# A nanobody against a Nif3-like protein

The target was the Nif3-like dinuclear metal center hexameric protein from Desulfovibrionaceae.

Target sequence: MKQSELIALIERTAPLAIAAPWDKSGVQVASARQDINRLAVCLDPTPESIRIALSGGAEMILAHHPLTMEGRFTDRLDSYHEVLSLVFRADVPLYYGAYVP

Starting nanobody, numbered sequentially along the chain: EVQLVESGGGLVQPGGSLRLSCAASGRQHHIFIEGWFRQAPGKGRELVASIDDPDGETYYPDSVEGRFTISRDNAKRMVYLQMNSLRAEDTAVYYCAAIEFHKFIIFQIYWGQGTQVTVSS

Backbone model:
């Protein structure tokens, strides 16, 4: 399944609640990977959750909470930098889907 | 593994009806989302119907809403697409797809091989 097809299937079917104007669903880390056969779903995109997803063979990762709300420089060796390092090496897209209980 | 097999495609006149079926075989898994896609000649594949497992929430694009209905029979491991008021632009190969829970946080995605629907006078 192409990334766009998978995103359409999930977003249209599993109701992502209407987020506030500043709380947006979308691509957090882009990837040129076309075919997705394994999806990981996590609450927070932490280094631990990303490692679990990648070790499980995930080809795309959907997080309920965003990695970041806005673009930022990768100028610190923090969890943001570590997550990016993991997903870039694996060439796996990270997608954010807002959810309101 | 799980296999999805579509059936019920064929030739139909404009205004006619068809019911597509998608049979799941192999190991039983927890289904998260099921859907139908179609691909017309020379076009990209598009979502035409979907249903989620917990609540049975459905989605249809404007192009088919009111004409197409997705349903499922979990006891038979079947998903259906009822297509009414068919038009020439509905001519496509129709594919079923499923997202199934595989293990902790990991979901597996499956496609069927497709069934041809041809709407012509």
């Amino acid at each position: 399944m192409k990334q766009s097809e998978l995103i359409a299937l999930i977003e249209r079917t599993a109701p992502l609640a209407i987020a506030a104007p500043w709380d947006k669903s979308g691509v957090q880390v882009a990837s040129a990977r076309q075919d997705i056969n394994r999806l990981a779903v996590c609450l927070d995109p932490t280094p631990e959750s990303i490692r679990i997803a990648l070790s499980g063979g995930a080809e795309m990762i959907l997080a309920h909470h965003p990695l970041t709300m806005e673009g930022r420089f990768t100028d610190r060796l923090d969890s943001y930098h570590e997550v990016l390092s993991l997903v870039f090496r694996a060439d796996v897209p990270l997608y954010y889907g807002a959810y309101v209980p | 593994e799980v296999q999805l097999v579509e059936s019920g495609g064929g030739l139909v006149q404009p205004g006619g009806s068809l019911r597509l079926s998608c049979a799941a075989s192999g190991r039983q898994h927890h289904i998260f989302i099921e859907g139908w896609f179609r691909q017309a000649p020379g076009k990209g594949r598009e979502l035409v119907a979907s249903i989620d497992d917990p609540d049975g929430e459905t989605y249809y694009p404007d192009s088919v809403e009111g004409r197409f209905t997705i349903s499922r029979d979990n006891a038979k491991r079947m998903v259906y697409l009822q297509m009414n008021s068919l038009r020439a632009e509905d001519t496509a190969v129709y594919y079923c797809a499923a997202i199934e829970f595989h293990k902790f946080i990991i979901f597996q995605i499956y496609w069927g091989q497709g069934t041809q629907v041809t709407v012509s006078s």

All structures and binding effects were predicted from computer-generated interfaces, and none was measured.

## CDR3 along the target strand

In round 1, with I105Y, the binder was predicted to grip the target far worse than the starting design. Its I105 had made a backbone hydrogen bond to target V41 and nestled among A40, V41, I52 and A53, between a strand and a helix. Tyrosine may have been too bulky there, although the variant gave no reliable pose to inspect.

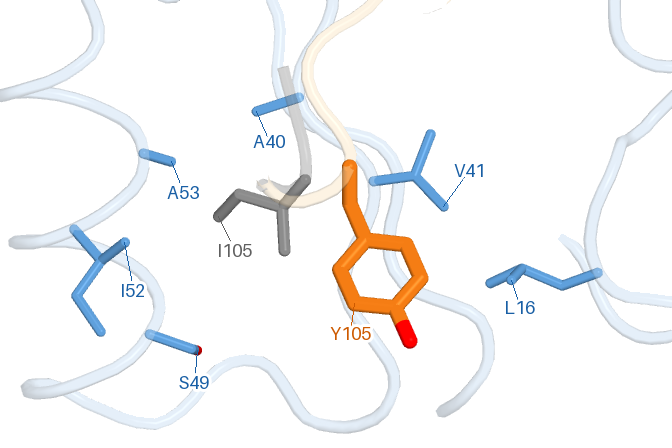
I105Y near target A40, V41, I52 and A53, with the old side chain gray, the new one orange and target residues blue. Only one of the repeated predictions is pictured each time, with dashes for its possible hydrogen bonds; a bond that most other predictions lack is treated as absent in the text.

Round 2 paired F104T with I106H, and the modelled interface was far poorer than that of the incumbent, still the starting design. Binder F104 had rested on target I52, and I106 on target A40 and G56. The variant could not be placed confidently. Both substitutions made nonpolar contact residues more polar, and either could have been responsible.

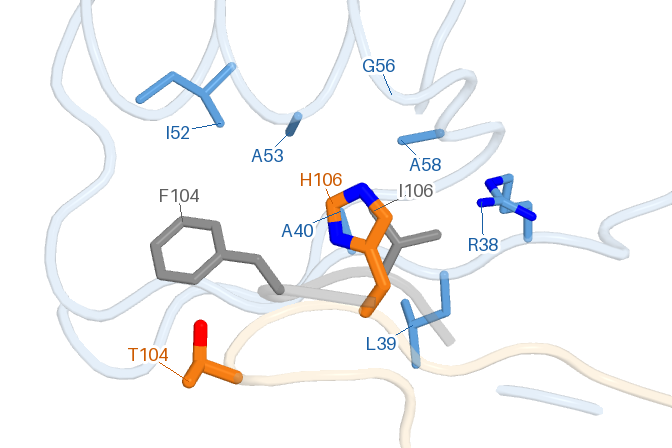
F104T and I106H, with target A40, I52 and G56.

In round 3, F107Y greatly helped predicted binding and was carried forward. Like phenylalanine, the tyrosine made a backbone hydrogen bond to target L39 and lay against V41, while neighboring binder I106 gained contact with target R38. The hydroxyl had no evident partner, so the contacts did not explain the size of the gain.

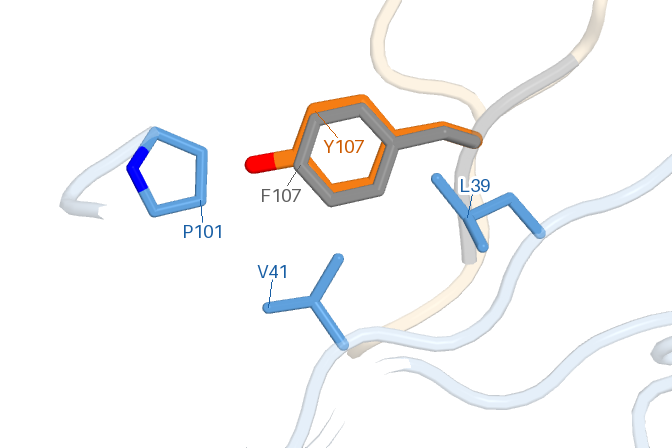
F107Y, with target L39, V41 and P101.

## CDR1, CDR2 and the target's N-terminal region

Following Y59E in round 4, predicted affinity fell far below the incumbent's. Binder Y59, in CDR2, had leaned against target R12. Glutamate might have been expected to form a salt bridge with that arginine, yet no convincing pose emerged. A complementary charge was apparently no substitute for the ring's packing surface.

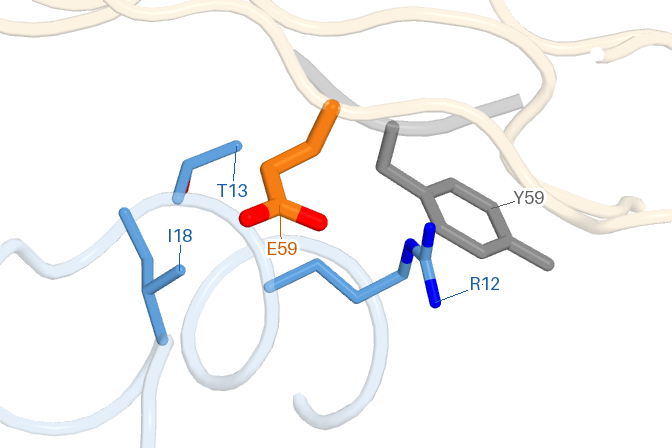
Y59E, with target R12, T13 and I18.

Round 5's I33L seemed to hurt modelled binding badly. Binder I33, in CDR1, had touched target L9, I10 and T13 where the first helix ends, and the leucine variant had no dependable pose. The two side chains are similar in size and hydrophobicity, which suggested that the position of the branch mattered.

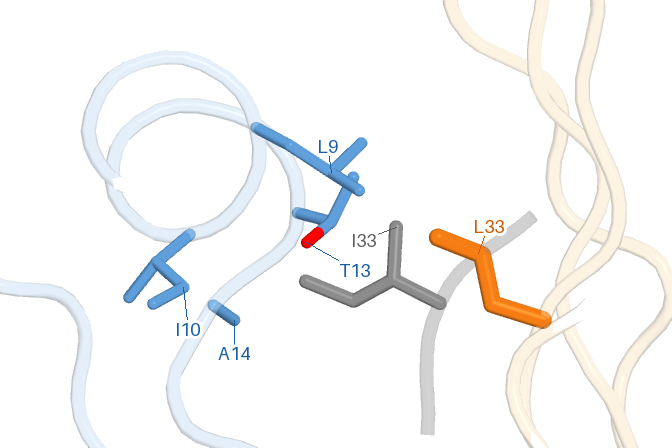
I33L, with target L9, I10 and T13.

## The target's strand and C-terminal tail

With F32Y and I105A in round 6, the binder was predicted to hold the target less well. Binder F32 had touched target Y99 and P101, whereas Y32 reached only P101. Binder A105 kept the backbone bond to target V41 but gave up the packing against A40, I52 and A53, and binder I106 lost target R38. Shortening residue 105 was a plausible cause, though it was not tested alone.

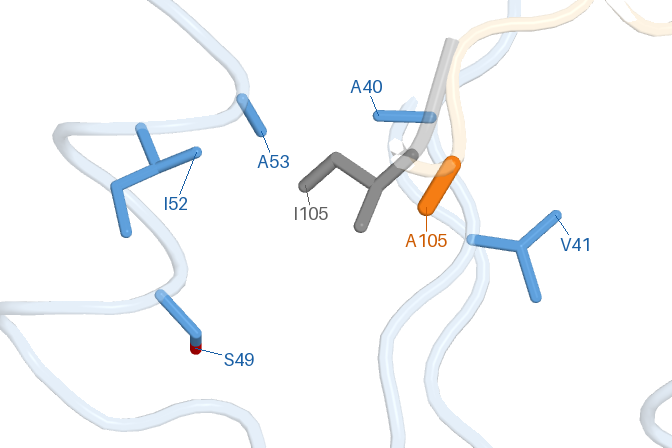
I105A, with target A40, V41, I52 and A53.

Round 7 introduced Q108D, whose computed interface was better than the incumbent's, and the substitution was kept. Binder Q108 had hydrogen-bonded to target R38 and the backbone of N37. Aspartate exchanged these bonds for a salt bridge with R38, and pairing with that positive charge probably outweighed the loss.

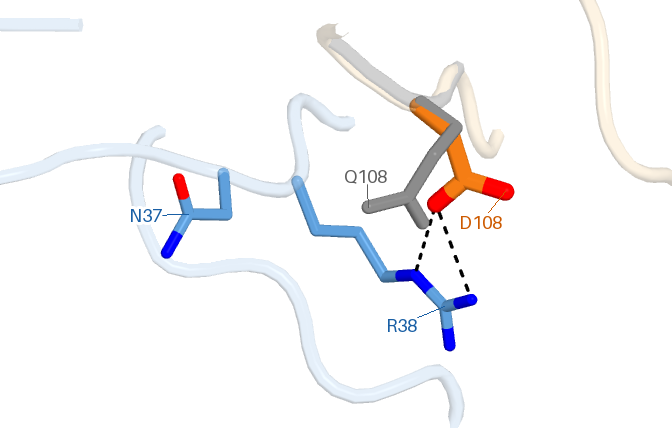
Q108D, with target N37 and R38.

In round 8, F32L was roughly neutral for predicted binding and was not adopted. In the incumbent, binder F32 touched target Y99; leucine touched both Y99 and P101. This contact with the target's tail did not seem to require an aromatic ring.

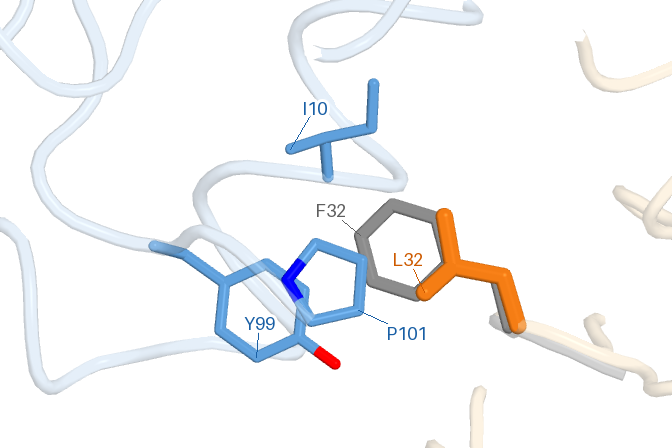
F32L, with target I10, Y99 and P101.

After D108P in round 9, expected affinity dropped steeply. The salt bridge to target R38 disappeared, and proline only grazed N37. Binder Y107 gained packing against target L39, but I105 lost target A40. Besides removing the charge, proline may have strained a stretch of CDR3 that paired with the target's backbone on either side.

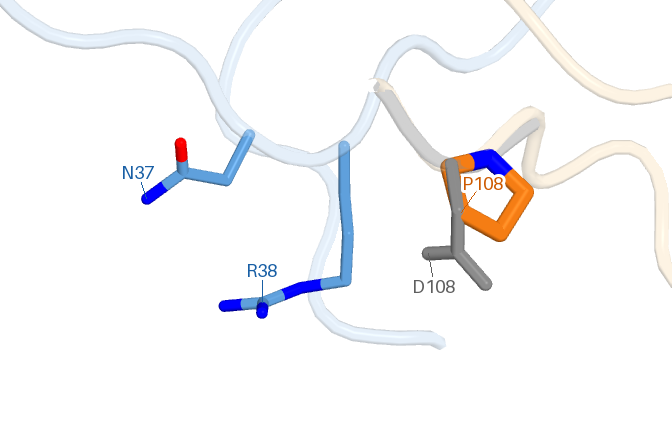
D108P, with target N37 and R38.

## Around target R12 and the first helix

Round 10's Y59R seemed about neutral for binding in the model, and the incumbent stayed. Tyrosine's packing gave way to a positive charge close to target R12. Binder I33 and S50 lost their contacts with target T13, while L47 gained target A8. The contacts did not explain why like charge was tolerated when opposite charge had fared so poorly.

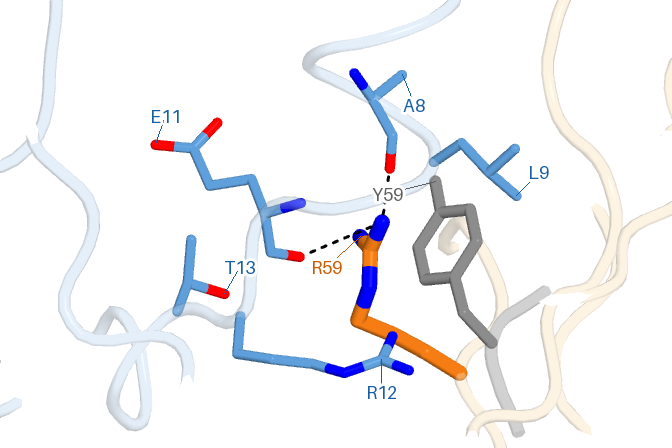
Y59R, with target A8, R12 and T13.

With Y59F in round 11, the binder's predicted grip was about the same, so tyrosine remained. Phenylalanine lay against target R12 as tyrosine had, suggesting that the hydroxyl contributed little.

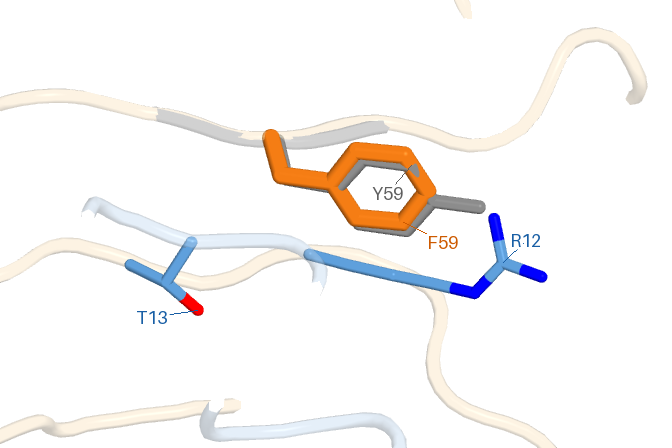
Y59F, with target R12 and T13.

Round 12 combined I106S and I109N, giving a modelled interface far worse than the incumbent's. Binder I106 had covered target R38, A40 and G56, whereas serine merely brushed L39. Binder I109 had sat among target M1, L6, I36 and N37, with a backbone bond to N37; asparagine retained only M1, hydrogen-bonding to its backbone. Among other shifts, binder I105 lost target I52. Small polar residues apparently could not replace this packing, though the blame could not be divided between them.

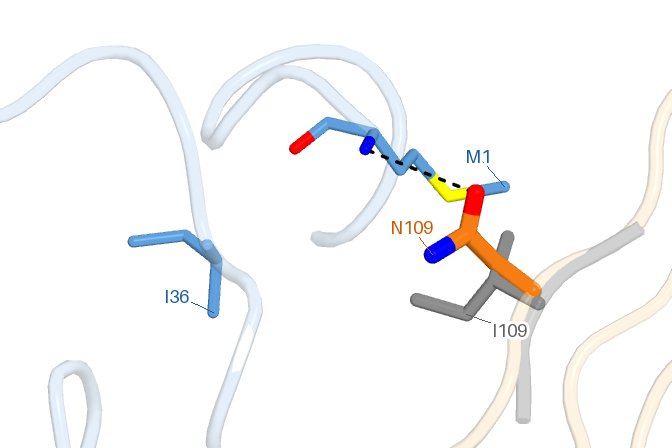
I109N, with target M1 and I36 and the old binder superimposed on the new pose.

In round 13, Y59K with I99N severely hindered predicted binding. Binder Y59 had contacted target R12, and binder I99 had lain on the helix face formed by target L6, L9 and I10. No trustworthy pose remained. Since position 59 had tolerated arginine, a polar amide against that greasy face was the likelier cause, but neither substitution was isolated.

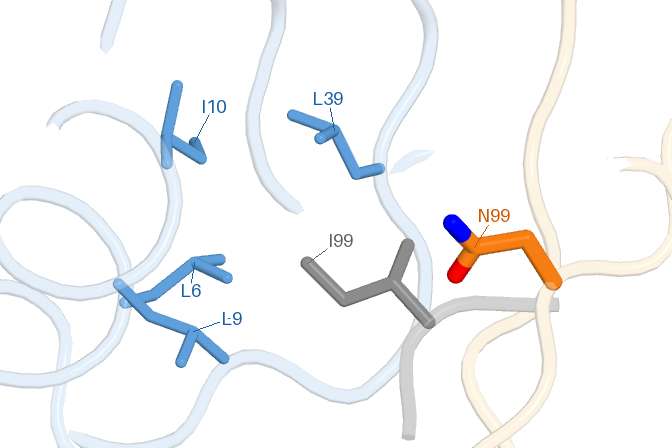
I99N, with target L6, L9, I10 and L39.

Following Y59L and E100A in round 14, predicted affinity increased, and both passed into the new incumbent. Leucine preserved the packing against target R12, while binder residue 100 had no steady contact before or after. Binder L47 gained target A8 and binder D52 gained target P101; binder S50 lost its hydrogen bond to target T13, and I99 lost target I10. These mixed changes did not show which substitution helped, or why.

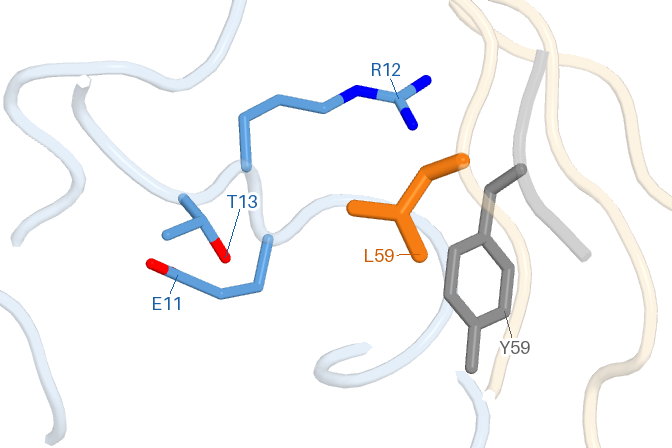
Y59L, with target E11, R12 and T13.

Round 15's S50Y and D53E appeared to hurt computed binding greatly. Binder S50 had hydrogen-bonded to target R12, whereas tyrosine pressed against L9 and T13. Binder residue 53 made no lasting contact in either form. Although I105 gained target V41, binder F32, I33 and F37 lost target P101, I10 and L9, respectively. The large ring may have displaced its neighbors, but an effect of D53E could not be excluded.

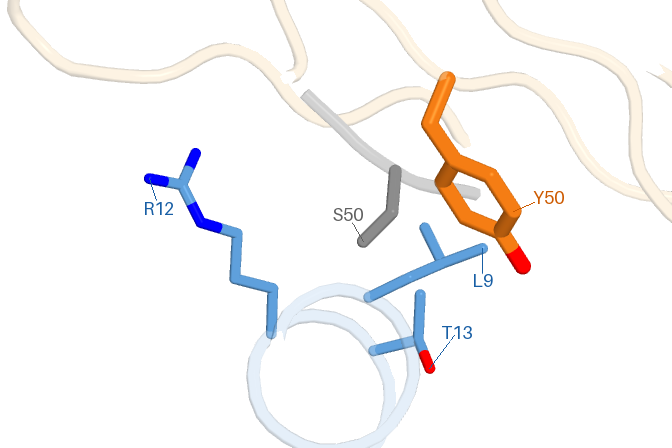
S50Y, with target L9, R12 and T13.

## The backbone pairing at target N37 and L39

With Y107L in round 16, the binder was expected to grip the target worse. Leucine kept the backbone bond to target L39 and the contact with V41, adding packing against L39 and A40. Further contacts formed elsewhere, but binder D52 lost target P101 and I106 lost target A40. The contacts gave no clear explanation; perhaps a flat ring suited the site better.

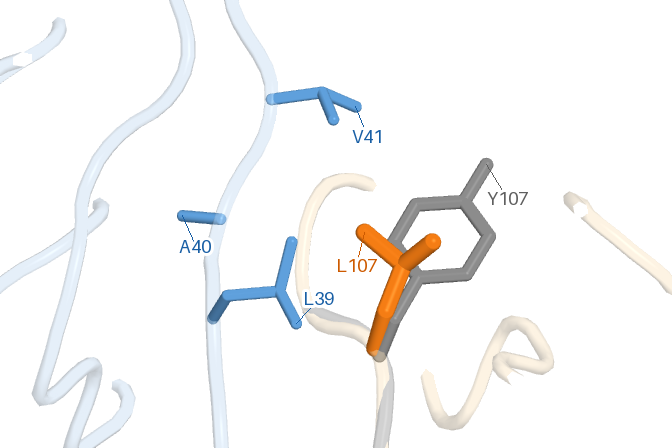
Y107L, with target L39, A40 and V41.

For I109L in round 17, the modelled interface was about equal to that of the incumbent, which was retained. Leucine reproduced the contacts with target M1, L6, I36 and N37 and the backbone bond to N37, with some reshuffling of framework contacts at target M1 and E5. Unlike position 33, this site seemed to accept either branching pattern.

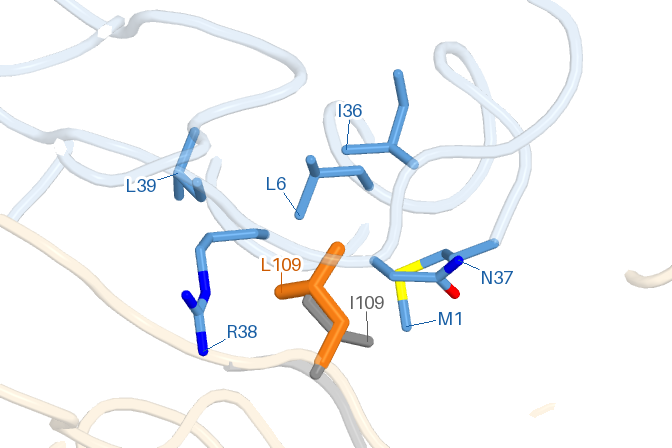
I109L, with target M1, L6, I36 and N37.

In round 18, I51N with Y107W strongly hindered predicted binding. Binder residue 51 exchanged a glancing contact with target R12 for one with T13. Tryptophan kept the backbone bond to target L39 and the contact with V41, and also packed against L39, while binder D52 moved from target P101 to T13. The contacts left the large loss unexplained. Either an oversized ring or a CDR2 unsettled by losing isoleucine could have contributed.

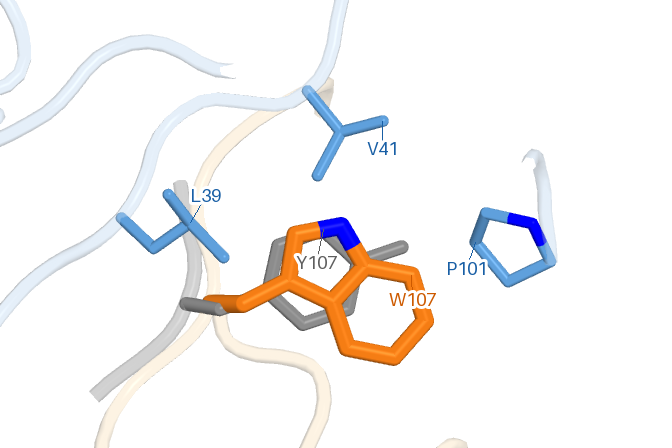
Y107W, with target L39, V41 and P101.

## The whole interface

The best design overall came from round 14. It carried Y59L, E100A, F107Y and Q108D, had a confidently modelled interface, and was predicted to bind far better than the starting nanobody.

Final sequence: EVQLVESGGGLVQPGGSLRLSCAASGRQHHIFIEGWFRQAPGKGRELVASIDDPDGETLYPDSVEGRFTISRDNAKRMVYLQMNSLRAEDTAVYYCAAIAFHKFIIYDIYWGQGTQVTVSS

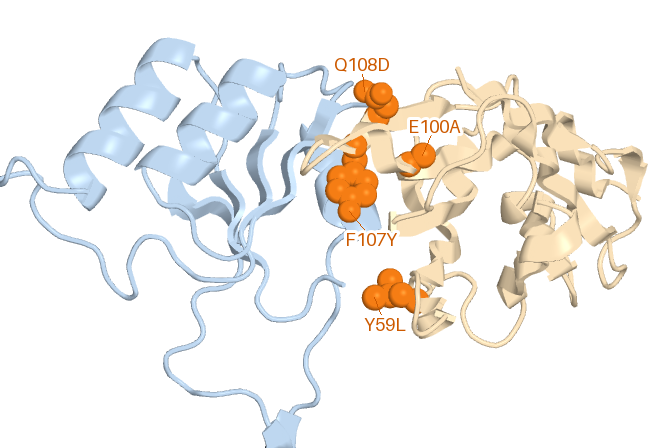
The final complex, with the target pale blue, the binder pale orange and side chains that differ from the start as orange spheres.

The predictions favored a CDR3 whose residues 105, 107 and 109 paired with the backbone of target V41, L39 and N37. Along that stretch they preferred isoleucine at 105, tyrosine at 107, aspartate at 108 facing target R38, and isoleucine or leucine at 109. They also favored binder I33 against the target's first helix. Nonpolar binder residues at 99, 104 and 106 and a small one at 50 looked worth keeping, though that evidence came only from paired substitutions.

Binder position 32 accepted phenylalanine or leucine. Position 59 accepted tyrosine, phenylalanine or arginine, and leucine was favored there in combination with A100. The models argued against glutamate at 59, leucine at 33 or 107, tyrosine at 105, proline at 108, and small polar replacements for the hydrophobic CDR3 residues that covered the target's helices and strand.